# Minibinder design against a Pseudomonas PPC domain-containing protein

The starting design is a 93-residue minibinder built from β-strands, which lies against a Pseudomonas PPC domain-containing protein and pairs one of its strands with one of the target's. All structures and binding outcomes here are computed rather than measured.

Target sequence: MNAHFAERSGVRTFIHGGPSLTPRLLDLEVPGGEEIRIVLPLGSNVGASLLKVLEGRRFASAVGRIVCGNAAYLSYHRMISTNKPERPYDYGQPVILDGHVTFISGAITVGRDAQGAPLLHGHAGFLDSDGEQHGGHLVLDTLIVGNEPMTISLCLFNHVAYQVQPDAETHFNLLHPVFQEVS

Starting binder sequence: RIYLFPLFDDVYLYVFEDDDDDTYSATLDDDDETSSVTVVKDDDDELFVFFPDDFLFFKLNGGGDSFLEYVKKLPDGTYRIIRSNGLRAREIR

In silico complex, binder last:
């Protein structure tokens, strides 16, 4: 057993391989931006549709949630344990759900990669067609709207950007919120 | 069992584990109020906590790009954005 799994009795807590960063929290207050609600029809690819809706809009970043709807297909990643002290957790192979999926909740972040191109990150919880619970990093460009339209609520920000940056504590490249001065 | 996750300021997330039937519930304890939240447990015992009426996401165990993504619209129309590189629970029972 790797010492990085010190609390495994029902609620798993992560101890990452890098140094503990301080401060533990980044805490920002930013002006509100445009709030939009998007209804995606049956059979839509959610990732592609969101990028198309956001095309031509002026914004630095966005956050949002899946309000309602279900999926006919999706894939997601979950963290699995490794035996590597420097990176005790990593993404496993994608899990594919090909069939009816009912969403419990979902969160979406729209950030930008190092080249400034939009990136969509999703995290969601859902039930598969057998009623079994799933959750993890949702691959939005594989998410297909099922037999009910999907409604997504987004807030577009001008004063904060979510930028991909290397993280010394986790050893992942993470989206970090960064204040933006608008001029 | 009861696990305490300090989020920020005086805001805490309490996660309650029922040892008999392997179920979980959670409450968010703010200075002014306590809220119940949706808890999803996957096959690897990861817990995800979702707040349906806010742009709020809290991931209790790893997976994805961060441990905490919290966005709340404030009464004056601004947004508070909290990001954490990981929260460490304390068992308090």
């Amino acid at each position: 057993m790797n010492a990085h799994f010190a609390e495994r009795s029902g609620v798993r807590t992560f101890i990452h391989g890098g140094p503990s960063l301080t401060p533990r929290l980044l805490d920002l207050e930013v002006p509100g931006g445009e709030e939009i609600r998007i209804v995606l029809p049956l059979g839509s690819n959610v990732g592609a549709s969101l990028l198309k809706v956001l095309e031509g809009r002026r914004f630095a970043s966005a956050v949002g949630r899946i309000v309602c709807g279900n999926a006919a297909y999706l894939s997601y990643h979950r963290m699995i344990s490794t035996n590597k002290p420097e990176r005790p957790y990593d993404y496993g192979q994608p899990v594919i759900l090909d069939g009816h999926v009912t969403f419990i909740s979902g969160a979406i972040t729209v950030g930008r990669d190092a080249q400034g191109a939009p990136l969509l990150h999703g995290h969601a919880g859902f039930l598969d067609s057998d009623g079994e619970q799933h959750g993890g990093h949702l691959v939005l460009d594989t998410l297909i709207v099922g037999n009910e339209p999907m409604t997504i609520s987004l807030c577009l920000f001008n004063h904060v950007a979510y930028q991909v940056q290397p993280d010394a504590e986790t050893h992942f490249n993470l989206l970090h919120p960064v204040f933006q001065e608008v001029s | 069992r009861i696990y305490l996750f300090p989020l920020f300021d005086d805001v805490y997330l309490y996660v309650f584990e029922d040892d008999d039937d392997d179920t979980y519930s959670a409450t968010l304890d703010d200075d002014d109020e306590t809220s119940s939240v949706t808890v999803v447990k996957d096959d690897d015992d990861e817990l995800f906590v979702f707040f349906p009426d806010d742009f709020l996401f809290f991931k209790l165990n790893g997976g994805g790009d961060s441990f905490l993504e919290y966005v709340k619209k404030l009464p004056d129309g601004t947004y508070r954005i909290i990001r954490s590189n990981g929260l460490r629970a304390r068992e308090i029972r």

Binder strand 9 runs along target Leu26 to Gly32, joined by backbone hydrogen bonds. Salt bridges link binder Arg80 to target Asp27 and binder Lys73 to target Glu35. Binder Phe50 and Phe57 rest on target His123, while binder Phe55 covers the patch around target Val63. Each variant is made from, and compared with, the best design so far, called the parent.

1. Once Phe51 to Ser and Arg83 to Asn are introduced, the binder is predicted to bind about as before. In the parent, loop residue Phe51 has no steady contact, while Arg83 hydrogen-bonds to the backbone of target Leu26 and Leu175 and rests on Pro177. The variant cannot be placed confidently, so the fate of those contacts is unknown. The parent stays.

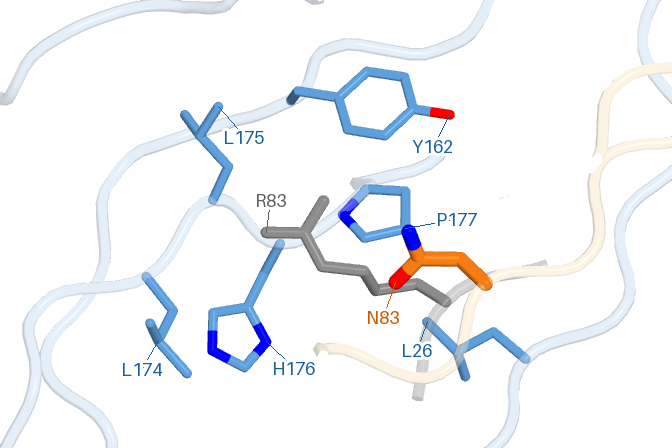
Arg83 to Asn near target Leu26, Leu175 and Pro177, with the old side chain gray, the new one orange and target residues blue. In every panel, a dashed line is a polar contact in that particular model; the text follows the consensus of the predictions, so the two can differ.

2. The predicted outcome for Glu46 to Leu with Phe67 to Met, relative to the parent, is a wash. On strand 6, leucine settles against target Met79, which the glutamate only grazes. On strand 8, methionine reaches target Leu174, whereas the phenylalanine has no steady partner. Binder Asp44 loses its salt bridge to target Arg78, which may offset these nonpolar contacts. Neither mutation is kept.

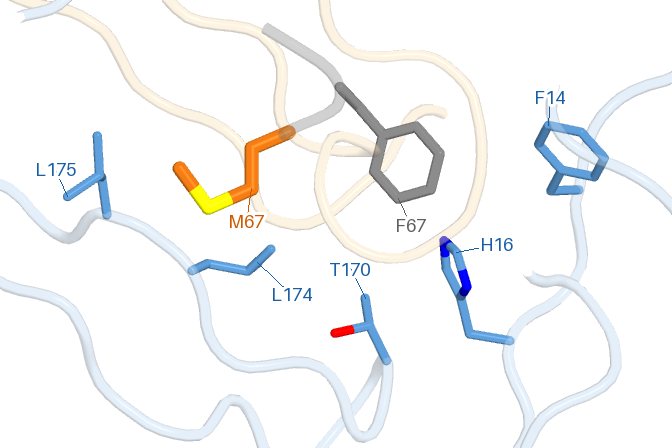
Phe67 to Met, with target Phe14, His16 and Leu174.

3. With Gly64 to Asp and Leu74 to Gln, modelled engagement with the target likely remains steady. Both sit on strand 8, where the glycine brushes target Met79 and Leu174 and the leucine lies against target Glu29. The variant's pose is too uncertain to explain the result, and the parent stays.

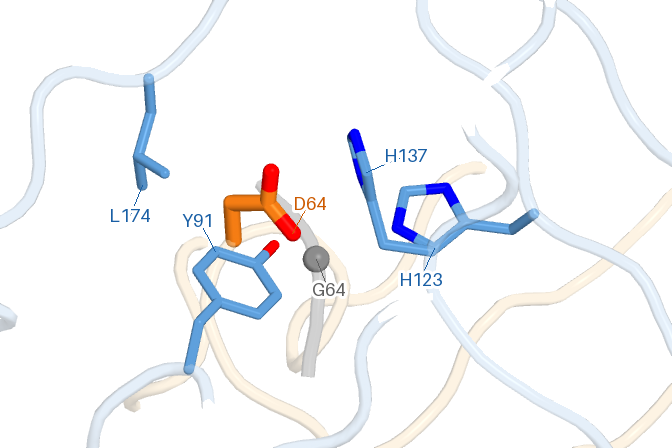
Gly64 to Asp, laid onto the parent's pose near target Tyr91, His123 and Leu174.

4. Taken as a set, Glu17 to Lys, Phe55 to Met and Glu69 to Tyr appear binding-neutral in the prediction. Binder position 17 skims target Ser9 either way. Methionine keeps the loop's contacts with target Val63 and Gly64 but gives up Arg65 and Ser153 to Cys155. On strand 8, tyrosine trades a hydrogen bond to target Thr109 for packing against Tyr162 and a hydrogen bond to the Leu175 backbone. Losses and gains may cancel, and none of the mutations is kept.

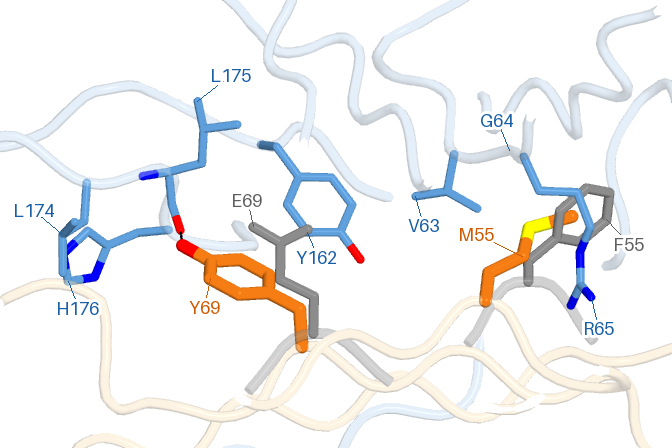
Phe55 to Met and Glu69 to Tyr, with target Val63, Arg65, Tyr162 and Leu175.

5. With Tyr24 to Gln, Asp45 to Trp and Gly63 to Thr, the binder is predicted to grip the target worse. The original residues make only glancing contact: the strand 3 tyrosine with target Val11, the strand 6 aspartate with Gly10, and the loop glycine with Phe14 and Met79. No reliable pose emerges. The mutations might disturb the binder's fold, but the contacts offer no explanation. The parent stays.

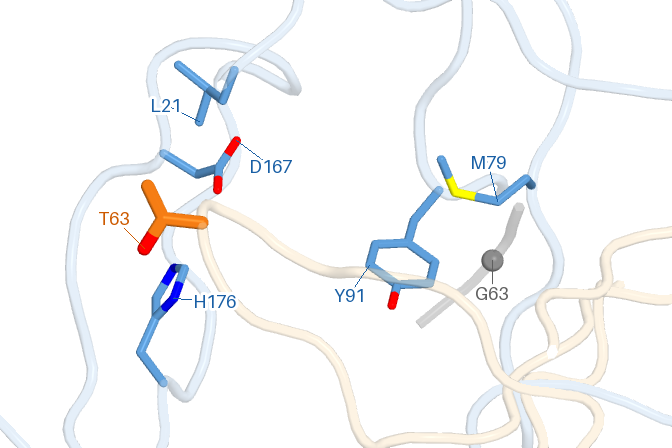
Gly63 to Thr, laid onto the parent's pose near target Met79 and Tyr91.

6. Consider Asp43 to His with Glu69 to Ala. The pair leaves predicted binding about the same. Binder loop position 43 only brushes target Gln133 before, and Arg78, Glu132 and Gln133 after. Alanine drops the hydrogen bond to target Thr109, suggesting that this bond is dispensable, although a new one from binder Thr78 to target Glu29 could compensate. Neither mutation is kept.

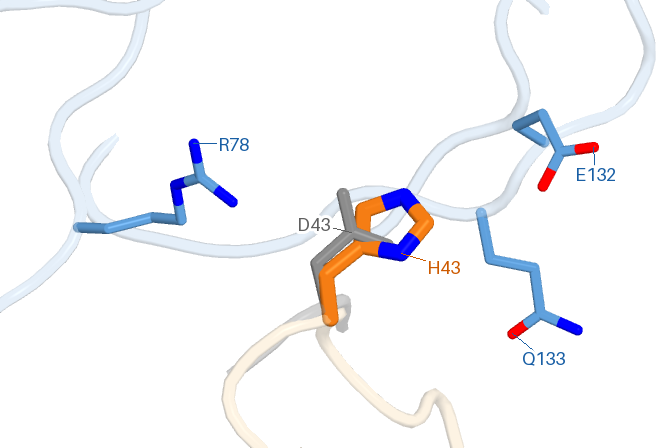
Asp43 to His, with target Arg78, Glu132 and Gln133.

7. Once Val71 to Ala and Ala89 to Ser are made, the binder is expected to bind much as before. The strand 8 valine touches target Val63, while the loop alanine has no steady contact. Trimming valine removes nonpolar surface, but without a dependable pose the effect on packing is unclear. The parent stays.

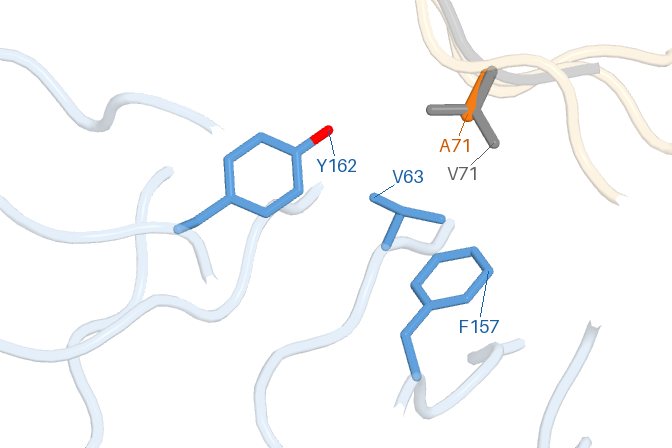
Val71 to Ala, with target Val63, Phe157 and Tyr162.

8. The computed outcome for Tyr3 to Phe, Thr78 to Asn and Asn85 to Ile is a gain over the parent. On strand 9, Asn78 keeps threonine's contact with target Val30 and adds packing and a hydrogen bond to target Glu29, a natural partner for an amide. Binder position 85 exchanges a hydrogen bond to target Asp167 for packing against Arg24, whose long carbon chain can accommodate isoleucine. Binder position 3, on strand 1, loses touch with target Val11. Elsewhere, binder Asp65 now meets target Phe14 and hydrogen-bonds to His16. No single mutation can be credited, and all three pass into the new parent.

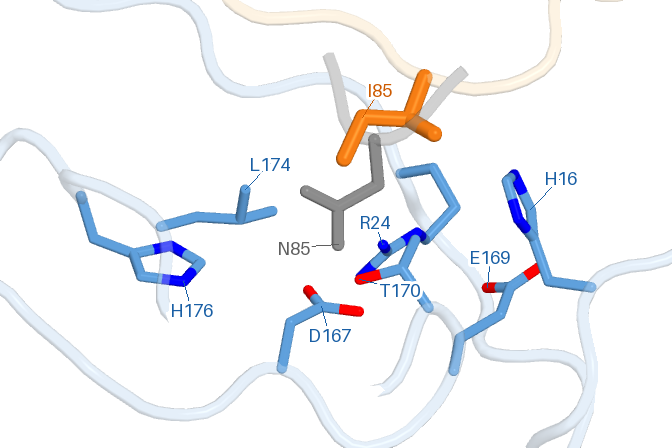
Asn85 to Ile, with target Arg24, Asp167 and Glu169.

9. With Phe50 to Gln, Phe57 to Gln and Asn78 to Asp, modelled engagement likely fades. The parent's phenylalanines, on strands 6 and 7, share target His123, and Phe50 also covers target Ser105, Gly106 and Ala124. Glutamines would remove that aromatic cover, while aspartate would put a negative charge beside target Glu29 in place of a hydrogen bond donor. Either could hurt, but the variant has no trustworthy pose to tell them apart. The parent stays.

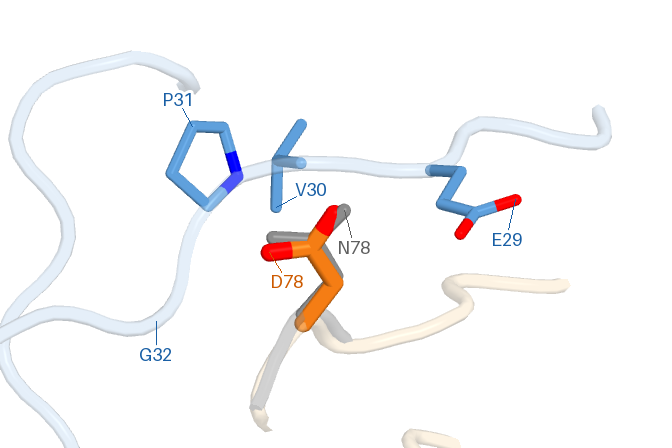
Asn78 to Asp, with target Glu29 and Val30.

10. Taken together, Asp65 to Phe, Ser84 to Ala and Ile85 to Asp appear to disfavor predicted binding. On strand 8, phenylalanine spreads over target His16, Met79, Thr170 and Phe172 but loses aspartate's hydrogen bond to His16 and contact with Phe14. Binder position 84 stays against target Leu25. Binder Asp85 replaces packing on target Arg24 with a backbone hydrogen bond and also touches target Leu174. The added contacts may not repay those lost, and the variant is dropped.

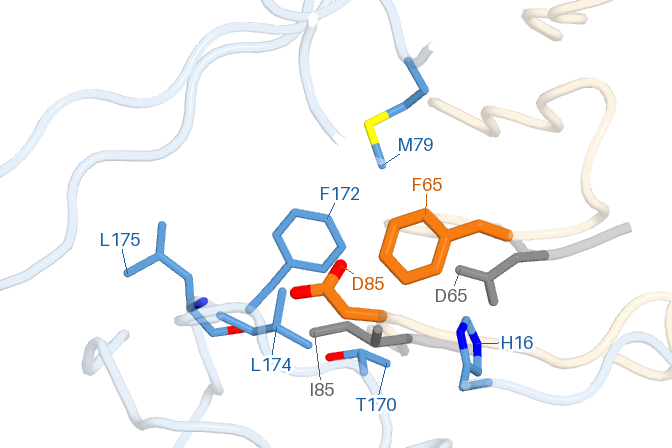
Asp65 to Phe and Ile85 to Asp, with the parent laid onto the new pose near target His16, Phe172 and Leu174.

11. With Asp65 to Leu and Leu74 to His, the binder's computed grip is worse. Leucine only grazes target Arg12 and Phe14, and the hydrogen bond to His16 disappears. Histidine turns packing against target Glu29 into a hydrogen bond, while binder Asn78 loses its own bond to that residue. Both nonpolar replacements of Asp65 accompany a loss, which suggests that its polar contact matters, though neither is tested alone. The parent stays.

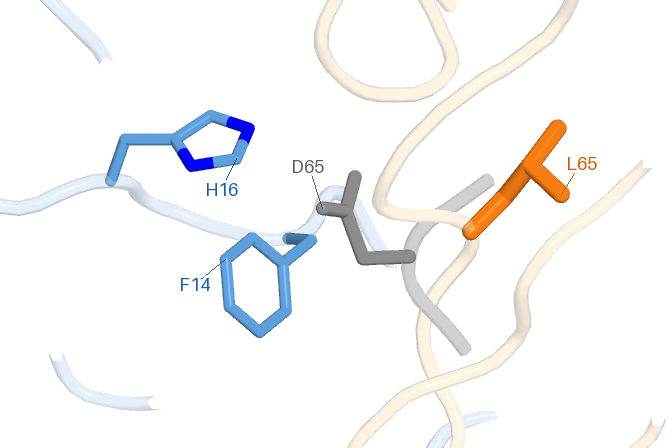
Asp65 to Leu, with target Phe14 and His16.

12. Consider Glu46 to Met with Arg80 to Phe. The pair hurts predicted binding severely. In the parent, Glu46 lies against target Met79 and Arg80 forms the salt bridge to target Asp27. The variant cannot be placed with confidence. Since leucine at binder position 46 is tolerated in variant 2, removal of the salt bridge is the likelier cause, though this is an inference. Neither mutation is kept.

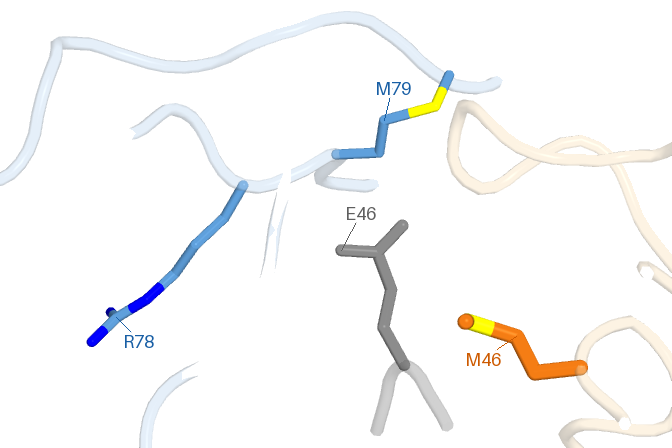
Glu46 to Met, laid onto the parent's pose beside target Arg78 and Met79.

13. Once Asn61 to Asp and Gly62 to Met are in place, the binder is predicted to bind about as before. Both positions, at the end of strand 7 and in the following loop, lightly touch target Tyr89 in the parent. Aspartate does the same and methionine finds no steady partner, so the interface hardly changes. The parent stays.

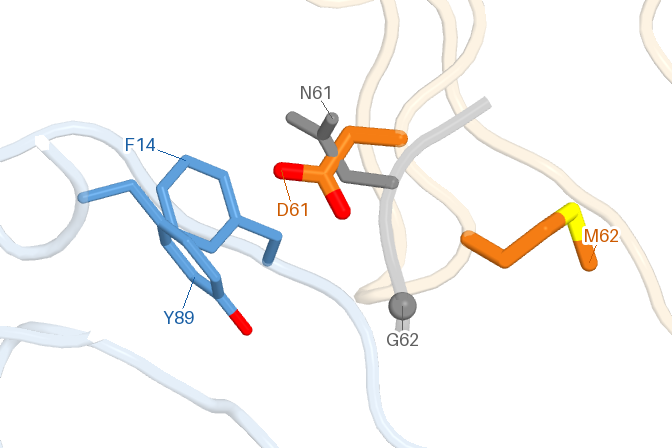
Asn61 to Asp and Gly62 to Met, with target Phe14 and Tyr89.

14. The predicted outcome for Asp42 to Asn with Val49 to Phe is a large gain over the parent. On strand 5, aspartate scarcely reaches target Arg78 and Gly135, whereas asparagine packs against both and hydrogen-bonds to the Gly135 backbone. Its amide can donate a hydrogen bond, which may explain the closer fit. Binder Asp44 also settles onto target Arg78. Binder position 49, on strand 6, has no steady target contact in either form, but phenylalanine could act through the fold, so the credit belongs to the pair. This variant becomes the parent.

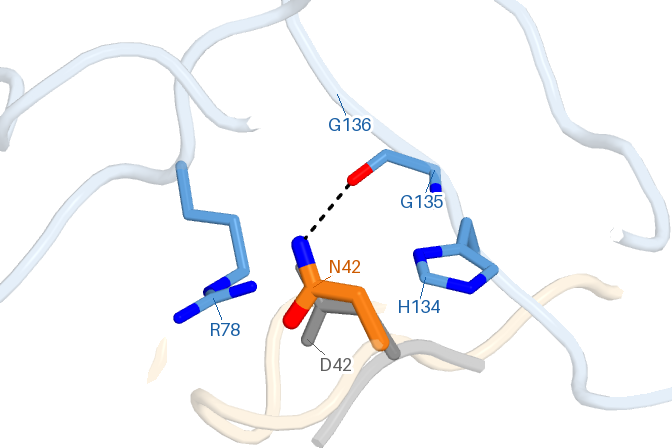
Asp42 to Asn, with target Arg78 and Gly135.

15. With Asp44 to Glu, Glu69 to Lys and Arg83 to Asn, modelled engagement likely holds steady. The longer loop acid preserves the salt bridge to target Arg78. Lysine packs against target Thr109 and Tyr162 and hydrogen-bonds to Thr109, where glutamate merely skims Tyr162 and Leu175. Asparagine retains backbone pairing with target Leu26 and contact with Pro177 but loses Leu174 and Leu175. The preserved charge and strand pairing may account for the even result. The parent stays.

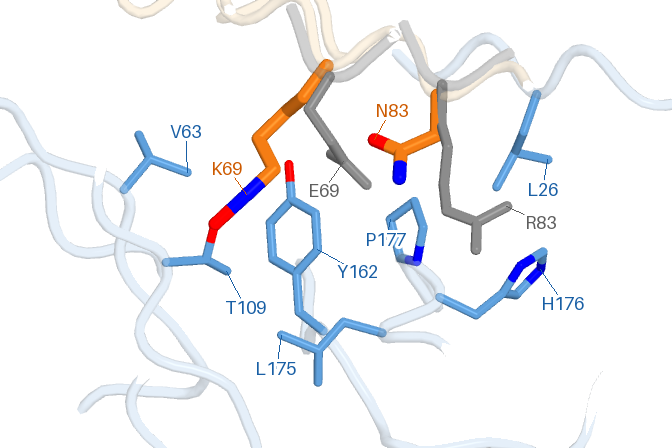
Arg83 to Asn and Glu69 to Lys, with target Leu26, Thr109, Tyr162 and Pro177.

16. Taken as a pair, Arg1 to Leu and Glu69 to Tyr appear to favor binding in the prediction. On strand 1, leucine makes no steady contact but removes a positive charge near target Arg8. Tyrosine turns a glancing touch on target Leu175 into packing. Binder Phe8 and Phe67 gain contacts with target Leu25 and Phe172, respectively, and binder Arg83 gains a salt bridge to target Asp167. Less repulsion and better packing may both contribute, though the same tyrosine brings no net gain alongside other mutations in variant 4. Both mutations are kept.

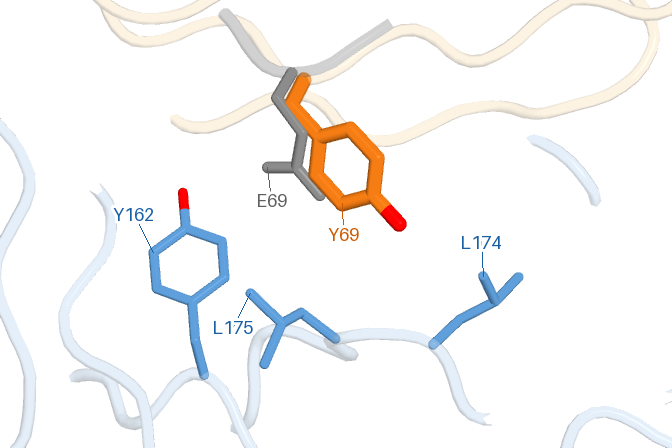
Glu69 to Tyr, with target Tyr162, Leu174 and Leu175.

The best design overall is variant 16, which carries Arg1 to Leu, Tyr3 to Phe, Asp42 to Asn, Val49 to Phe, Glu69 to Tyr, Thr78 to Asn and Asn85 to Ile. It is predicted to bind far better than the starting design, and its interface is modelled with confidence.

Final binder sequence: LIFLFPLFDDVYLYVFEDDDDDTYSATLDDDDETSSVTVVKNDDDELFFFFPDDFLFFKLNGGGDSFLYYVKKLPDGNYRIIRSIGLRAREIR

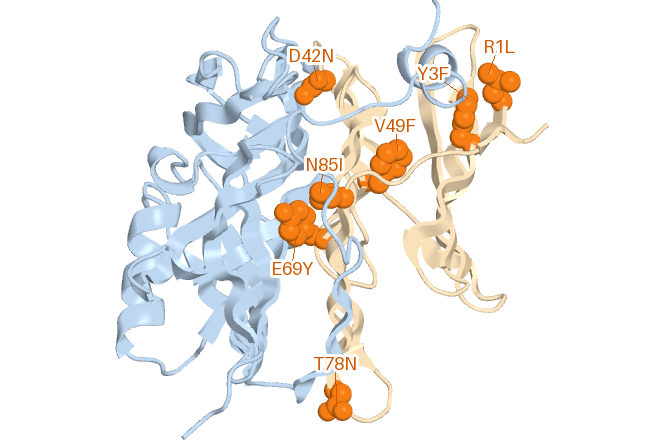
The final complex, with the target pale blue, the binder pale orange and side chains that differ from the start as orange spheres.

For this target, the predictions favor a binder that pairs strand 9 with target Leu26 to Gly32 and complements the acids there, with arginine at binder position 80 for target Asp27 and a neutral amide at 78 for target Glu29. They favor aromatic side chains at binder positions 50 and 57 over target His123. The preferred polar contacts are binder Asn42 to the target Gly135 backbone, an acid at binder position 44 to target Arg78, and binder Asp65 to target His16. Binder Ile85, Tyr69 and an uncharged position 1 accompany gains, although position 69 tolerates varied side chains.

The predictions disfavor variants that remove the binder's Arg80 salt bridge, make position 65 nonpolar, make positions 50 and 57 polar, or put an acid at 78 or 85. Each preference is inferred from mutations made in combination, and extra contacts alone do not reliably improve predicted binding.